How can a nanobody grip a surface that mixes many acidic side chains with aromatic and aliphatic patches? Covering a carboxylate strips away its water, a cost that must be repaid while the nonpolar patches are also fitted. The target posing this problem is a MoaF-like domain-containing protein from Emticicia.

Target sequence: MNKILLLIGSIVFLSSCVGKGEEIPLIKTGKLEVGQTYVYDYGDALYEVKCLTDSTLRWECVFGEEKGRQETDRYYQKELEGNSVFVTWAEADGIGVSQVIDFNKNKVQSYLLIDKKIELAEAKITKK

Starting nanobody: QLQLVESGGGLVQAGGSLRLSCTASGRTGAMGWFRQGPGKEREFVASIRWSGYNTYYADSVKGRFTISRDNAKNTLYLQMNSLKSEDTAVYYCAKLRGGLRYRLDPTVDRVDVWGKGTRVTVSS

Co-folded model of the target and the binder:
């Protein structure tokens, strides 16, 4: 009984994957994954960023001038083409963060709204 | 303790060029150049982030001065072209309070570490 149903379910699932799996690359859009910690290396500072849910993340400076500083903030992300994502959040002190992350290049372009001005920074990104 | 050592100052004729260097004894974040002319307050010249593409210049030096850095050598540079007599000053290398979450617009009130300065004299 249950064995036959599993076979039927397996056959139905595989037909959409196997037939096209040869060189097919879905054009993948990258995103920040819930539960994954990422390391942002700005050179003079390292930040760990973890998406706790689909709407909250925690960041922590683990090396550099702000070592030990941390916060949990509401974030949004929108997948872009080319294995990339736009990510944005606001911090409690009023700093606005907007990022374009290119997962093919492991690069983050950060745009920070600080005191009514935009500051740019670049980091390398890796999974922890 | 972080130490900053400037070099490259000297006497140069108007219209000439000079390149200042500043070697840091360790890793530095945002850095800048300031200057103090005769009888004047110390003023911002240029700043640069560690990893960013951001450079900032005082209006009086835009197009003539270029700030750059070599992080492998912990060295900050100021290329000064088309020098004018009003560029005569003691030039200071500075480590700024300039982690990711601080603005780098010109201000002298957030310098963490000063160098000892190098004198630039522009003669006619």
């Amino acid at each position: 009984m249950n064995k036959i149903l599993l076979l039927i379910g397996s056959i139905v699932f595989l037909s959409s994957c196997v037939g096209k799996g040869e060189e097919i690359p879905l054009i993948k859009t990258g995103k920040l994954e819930v539960g994954q910690t990422y390391v942002y290396d700005y050179g003079d500072a390292l930040y760990e960023v973890k998406c706790l849910t689909d709407s909250t993340l925690r960041w922590e400076c683990v090396f550099g001038e702000e070592k030990g500083r941390q916060e949990t903030d509401r974030y949004y992300q929108k997948e872009l083409e080319g294995n990339s994502v736009f990510v944005t959040w606001a911090e409690a002190d009023g700093i606005g963060v907007s990022q374009v992350i290119d997962f093919n290049k492991n690069k983050v372009q950060s745009y920070l709204l600080i005191d009514k001005k935009i500051e740019l920074a670049e980091a390398k990104i890796t999974k922890k | 303790q972080l130490q900053l050592v400037e070099s490259g100052g000297g006497l140069v004729q108007a219209g000439g060029s000079l390149r200042l260097s500043c070697t840091a004894s360790g890793r530095t974040g945002a850095m800048g150049w300031f200057r103090q002319g005769p009888g004047k307050e110390r003023e911002f010249v240029a700043s640069i982030r560690w990893s960013g593409y951001n450079t900032y210049y005082a209006d009086s030096v835009k197009g003539r001065f270029t700030i750059s850095r070599d992080n492998a050598k912990n060295t900050l540079y100021l290329q000064m072209n088309s020098l004018k007599s009003e560029d005569t000053a003691v030039y200071y290398c500075a480590k700024l309070r300039g982690g990711l979450r601080y603005r780098l617009d010109p201000t002298v009130d957030r310098v963490d570490v000063w160098g000892k300065g190098t004198r630039v004299t522009v003669s006619s």

All structures and effects here are computed, not measured, and come from comparing how a model rates each predicted interface. Numbering runs sequentially along each chain, not by an antibody scheme. Residues belong to the binder unless called the target's, and the starting nanobody is the first running best.

Mutant 1. What does G29S+R101S do? G29 grazes target D44. R101 lies against target W59, E66 and I95 and forms salt bridges with target E66, E91 and D93.

Prediction: It ranks worse, and no reliable binding pose emerges. Losing arginine's charge and reach is the likely cause, though the swaps are not separated.

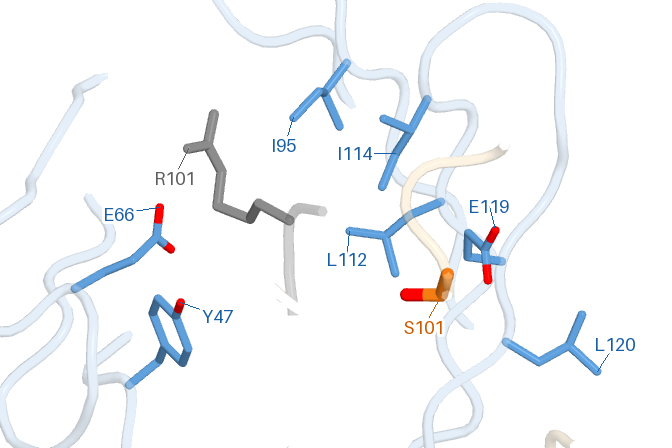
R101S near target Y47, E66 and I95, with the old side chain gray, the new one orange and target residues blue. These views use one predicted model apiece and draw its polar contacts as dashes; the discussion ignores those that don't recur across predictions.

Mutant 2. How does Y56R+R103Y fare? Y56 hydrogen-bonds to target E119, and R103 rests on target I114, K117 and E119.

Prediction: The rank holds about level. R56 pairs with target E119 but approaches the target's positive K117, to which Y103 hydrogen-bonds. L104 loses its backbone bond to target E119. Gains and costs may cancel.

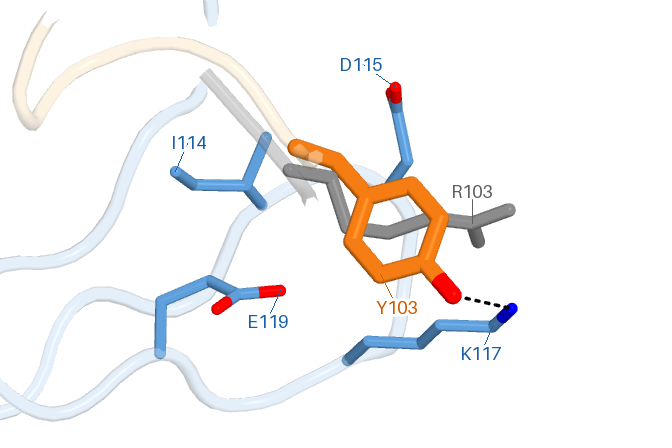
R103Y beside target I114, D115, K117 and E119.

Mutant 3. What follows from R27P+R101N? R27 touches target F63 and bonds to the backbone of target G43, while R101 engages the acidic cluster.

Prediction: A predicted loss, with the binder's placement uncertain. Removing R101 is again suspect, although proline could also distort its own loop.

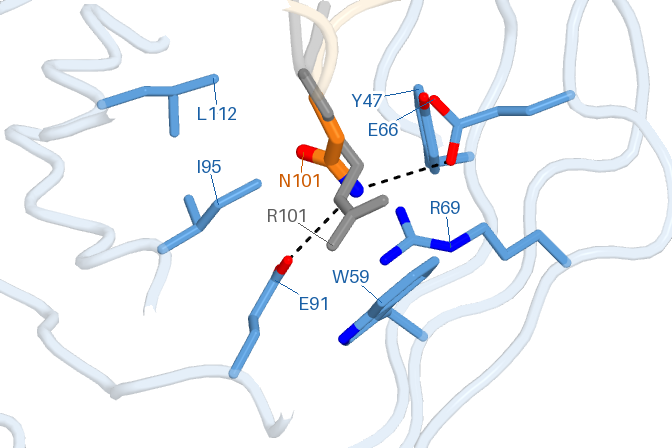
R101N among target W59, E66, R69 and E91.

Mutant 4. What is the effect of W50H+Y56H? W50 covers target G43 and D44, and Y56 bonds to target E119.

Prediction: Little changes. H50 covers the same loop, while H56 scarcely reaches target E119. A smaller ring seems adequate at 50, and the Y56 bond appears dispensable.

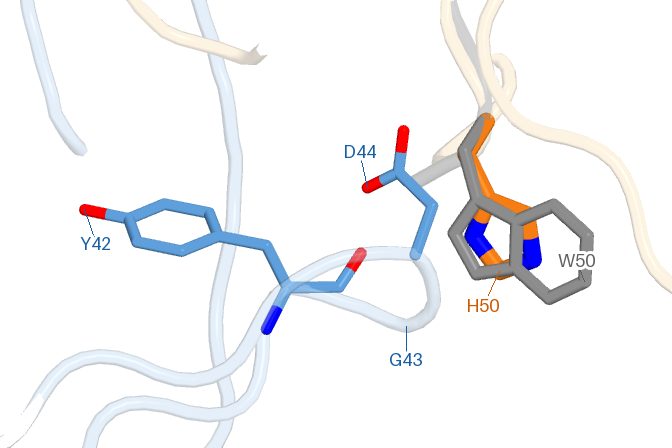
W50H beside target Y42, G43 and D44.

Mutant 5. Where does Y56I+R103Y rank? Both original residues contact target E119, with R103 also meeting target I114 and K117.

Prediction: About level with the running best. I56 makes no lasting contact, Y103 only brushes target E119, and L104's backbone bond goes. These contacts apparently contribute little overall.

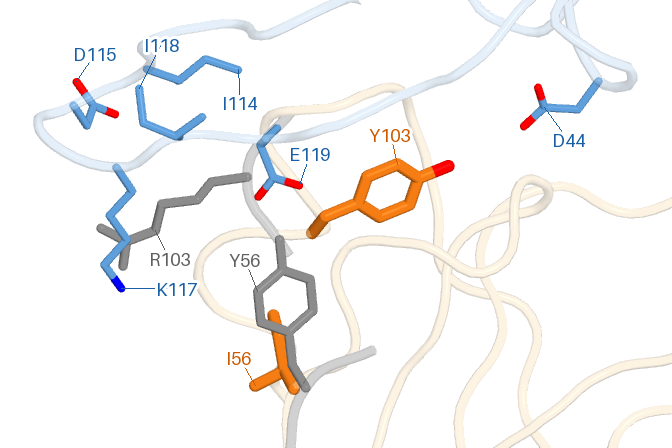
Y56I+R103Y near target I114, K117 and E119.

Mutant 6. What does Y53E do? Y53 leans on target E122 and hydrogen-bonds to it.

Prediction: Predicted affinity is essentially unchanged, although E53 puts a negative charge near target E122. The contacts do not explain this tolerance.

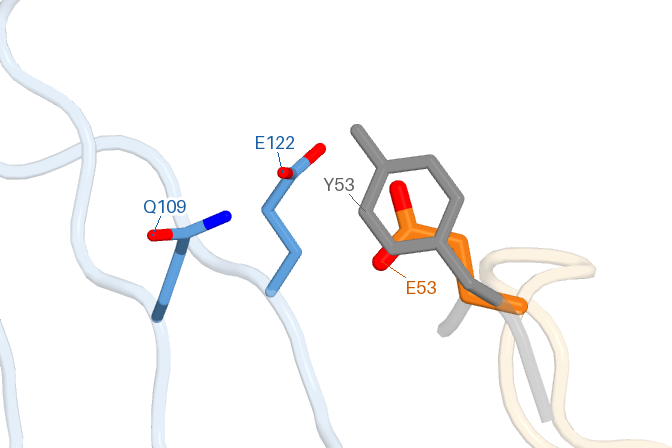
Y53E near target Q109 and E122.

Mutant 7. How does R101Y+L104N compare? R101 pairs with target E66, E91 and D93, and L104's backbone bonds to target E119.

Prediction: It ranks lower and yields no dependable pose. Serine, asparagine and tyrosine at 101 all accompany losses, suggesting a need for arginine, though each comes with a second swap.

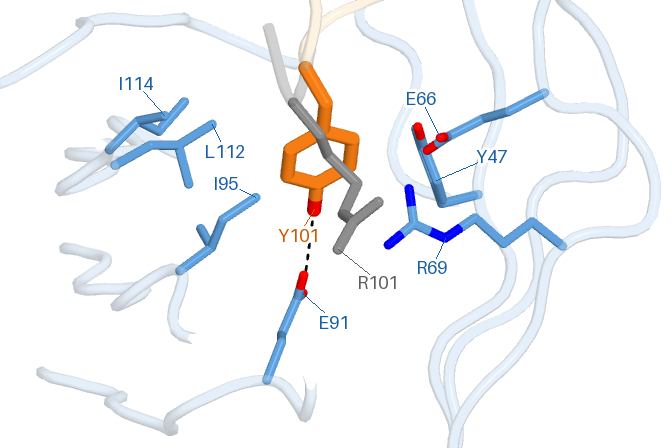
R101Y among target Y47, E66, R69 and E91.

Mutant 8. What happens with R103W alone? R103 lies along target I114, K117 and E119.

Prediction: The rank hardly moves. W103 keeps only the contact with target E119, while L104's backbone bond and R101's bridge to target D93 disappear. Position 103 seems to accept varied large side chains.

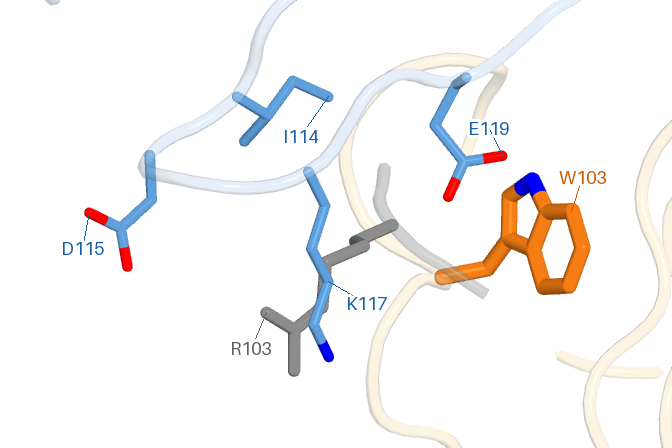
R103W beside target I114, K117 and E119.

Mutant 9. What comes of W50Y+Y102L? W50 sits against target G43 and D44, and Y102 skims target I114.

Prediction: A predicted gain, making this the running best. Y50 covers the same loop, and L102 lightly touches target I114 and E119. R101 trades its bridge to target D93 for a hydrogen bond to target Y47, and R103 pairs with target D115. The binder may seat better, but neither swap can be credited alone.

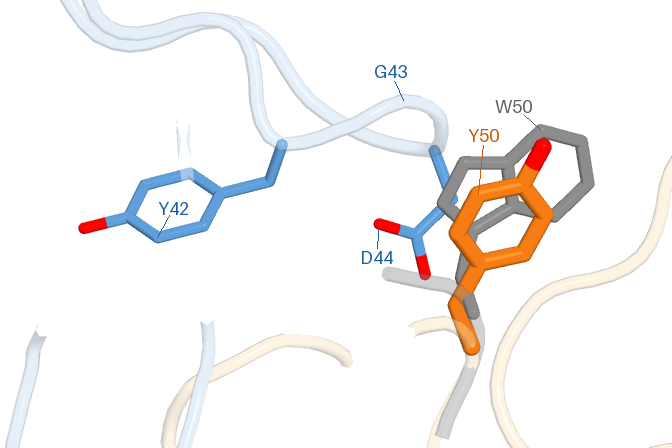
W50Y beside target Y42, G43 and D44.

Mutant 10. How does D112S fare? D112 sits near target E65, another negative charge.

Prediction: It is roughly a tie. S112 has no persistent target contact, so the repulsion it removes is probably weak.

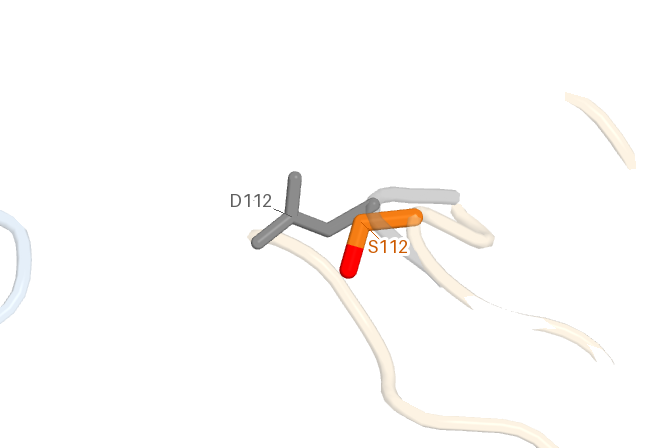
D112S, with no target residue near enough to draw.

Mutant 11. What does Y50L do? Y50 rests on target G43 and D44.

Prediction: Predicted affinity falls, although L50 touches the same residues. Since tryptophan, histidine and tyrosine all serve here, a flat ring may fit the exposed backbone around glycine better than a branched chain does.

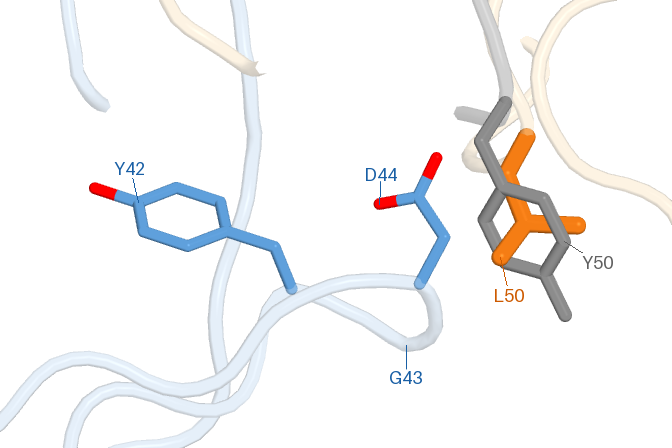
Y50L beside target Y42, G43 and D44.

Mutant 12. Where does L104P rank? L104 hydrogen-bonds through its backbone to target E119.

Prediction: Far higher, and it becomes the running best. Proline lacks a backbone NH, and P104 makes no steady target contact. R101 loses its bond to target Y47 and its bridge to target E66. However, S51 and N54 gain hydrogen bonds to the target backbone at L120 and I118, and Y56 bonds to target E119. Proline may restrict its loop to a shape that seats the binder against this strand.

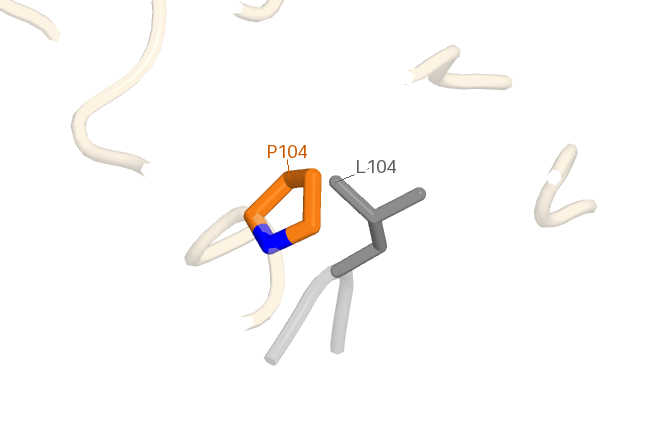
L104P, with no target residue near enough to draw.

Mutant 13. What is the effect of R49K? R49 lies against target E119 and forms a salt bridge with it.

Prediction: Predicted affinity rises, and K49 joins the running best. The bridge persists, while N54 loses bonds to target I118 and E119 and R103 loses its bridge to target D115. The contacts do not explain the gain, though lysine's smaller tip may fit more easily.

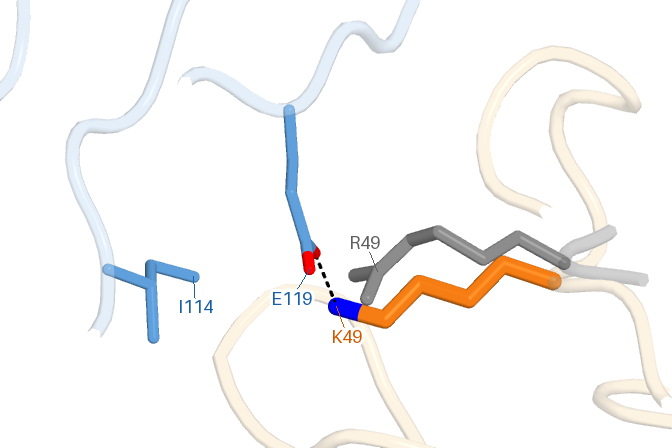
R49K near target I114 and E119.

Mutant 14. How does L96I+L100I compare? L96 grazes target E65. L100 nestles against target Y42, Y47 and L112, its backbone bonding to target E66.

Prediction: No clear difference. I96 has no stable contact, while I100 keeps leucine's partners. This nonpolar patch seems to accept either isomer.

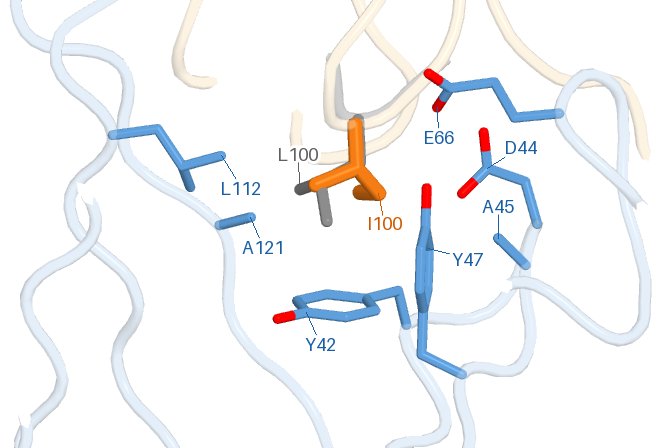
L100I among target Y42, Y47, E66 and L112.

Mutant 15. What follows from D112E? D112 still neighbours target E65.

Prediction: The ranking stays about the same. E112 remains near that like charge. Together with the serine result, this suggests that position 112 matters little.

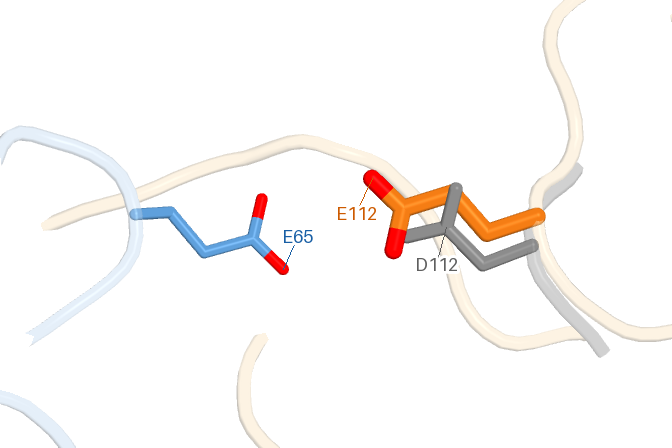
D112E near target E65.

Mutant 16. What does S51T do? S51 touches target A121 and hydrogen-bonds to the backbone of target L120.

Prediction: It ranks worse. T51 still touches target A121 but loses the hydrogen bond, and Y53 parts from target E122. The added methyl probably crowds a close approach to the strand.

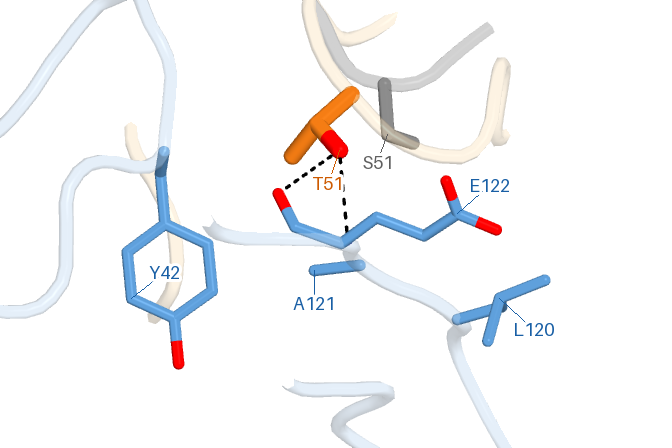
S51T beside target L120, A121 and E122.

Mutant 17. How does K49S+Y53E fare? K49 pairs with target E119. Y53 lies on target L120 and E122, hydrogen-bonding to the latter.

Prediction: A large predicted loss, with no trustworthy pose. Y53E alone is neutral in mutant 6, which points to the missing K49 salt bridge, although Y53 may matter more in this background.

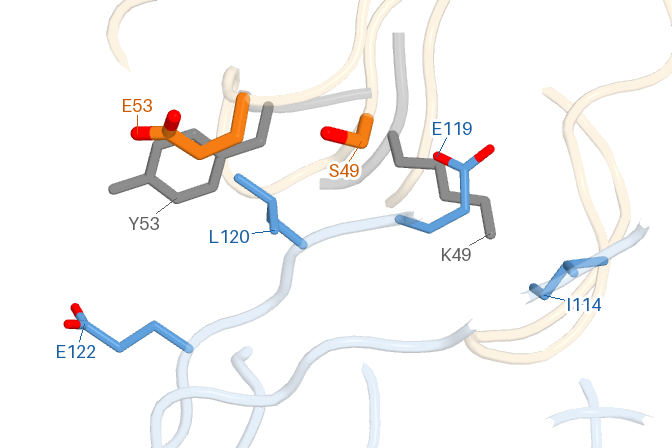
K49S+Y53E near target E119, L120 and E122.

The overall best is mutant 13, carrying R49K+W50Y+Y102L+L104P. It ranks far better than the start and has a confidently predicted interface.

Final sequence: QLQLVESGGGLVQAGGSLRLSCTASGRTGAMGWFRQGPGKEREFVASIKYSGYNTYYADSVKGRFTISRDNAKNTLYLQMNSLKSEDTAVYYCAKLRGGLRLRPDPTVDRVDVWGKGTRVTVSS

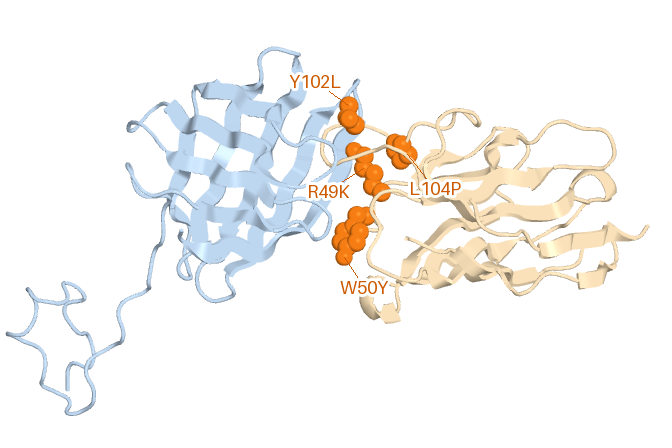
The final complex, with the target pale blue, the binder pale orange and side chains that differ from the start as orange spheres.

The predictions favor positive charges placed against particular target acids: arginine at 101 reaching target E91, and lysine at 49 facing target E119. They also favor an aromatic ring at 50 over target G43 and D44, and leucine or isoleucine at 100 against target Y42, Y47 and L112. A small serine at 51 joins N54 in bonding to the backbone of target L120, while proline at 104 appears to help indirectly.

Positions 56, 103 and 112 tolerate the swaps tried. The changes to avoid are leucine at 50, threonine at 51 and, judging from paired swaps, neutral residues at 101 or loss of the charge at 49 alongside an acid at 53.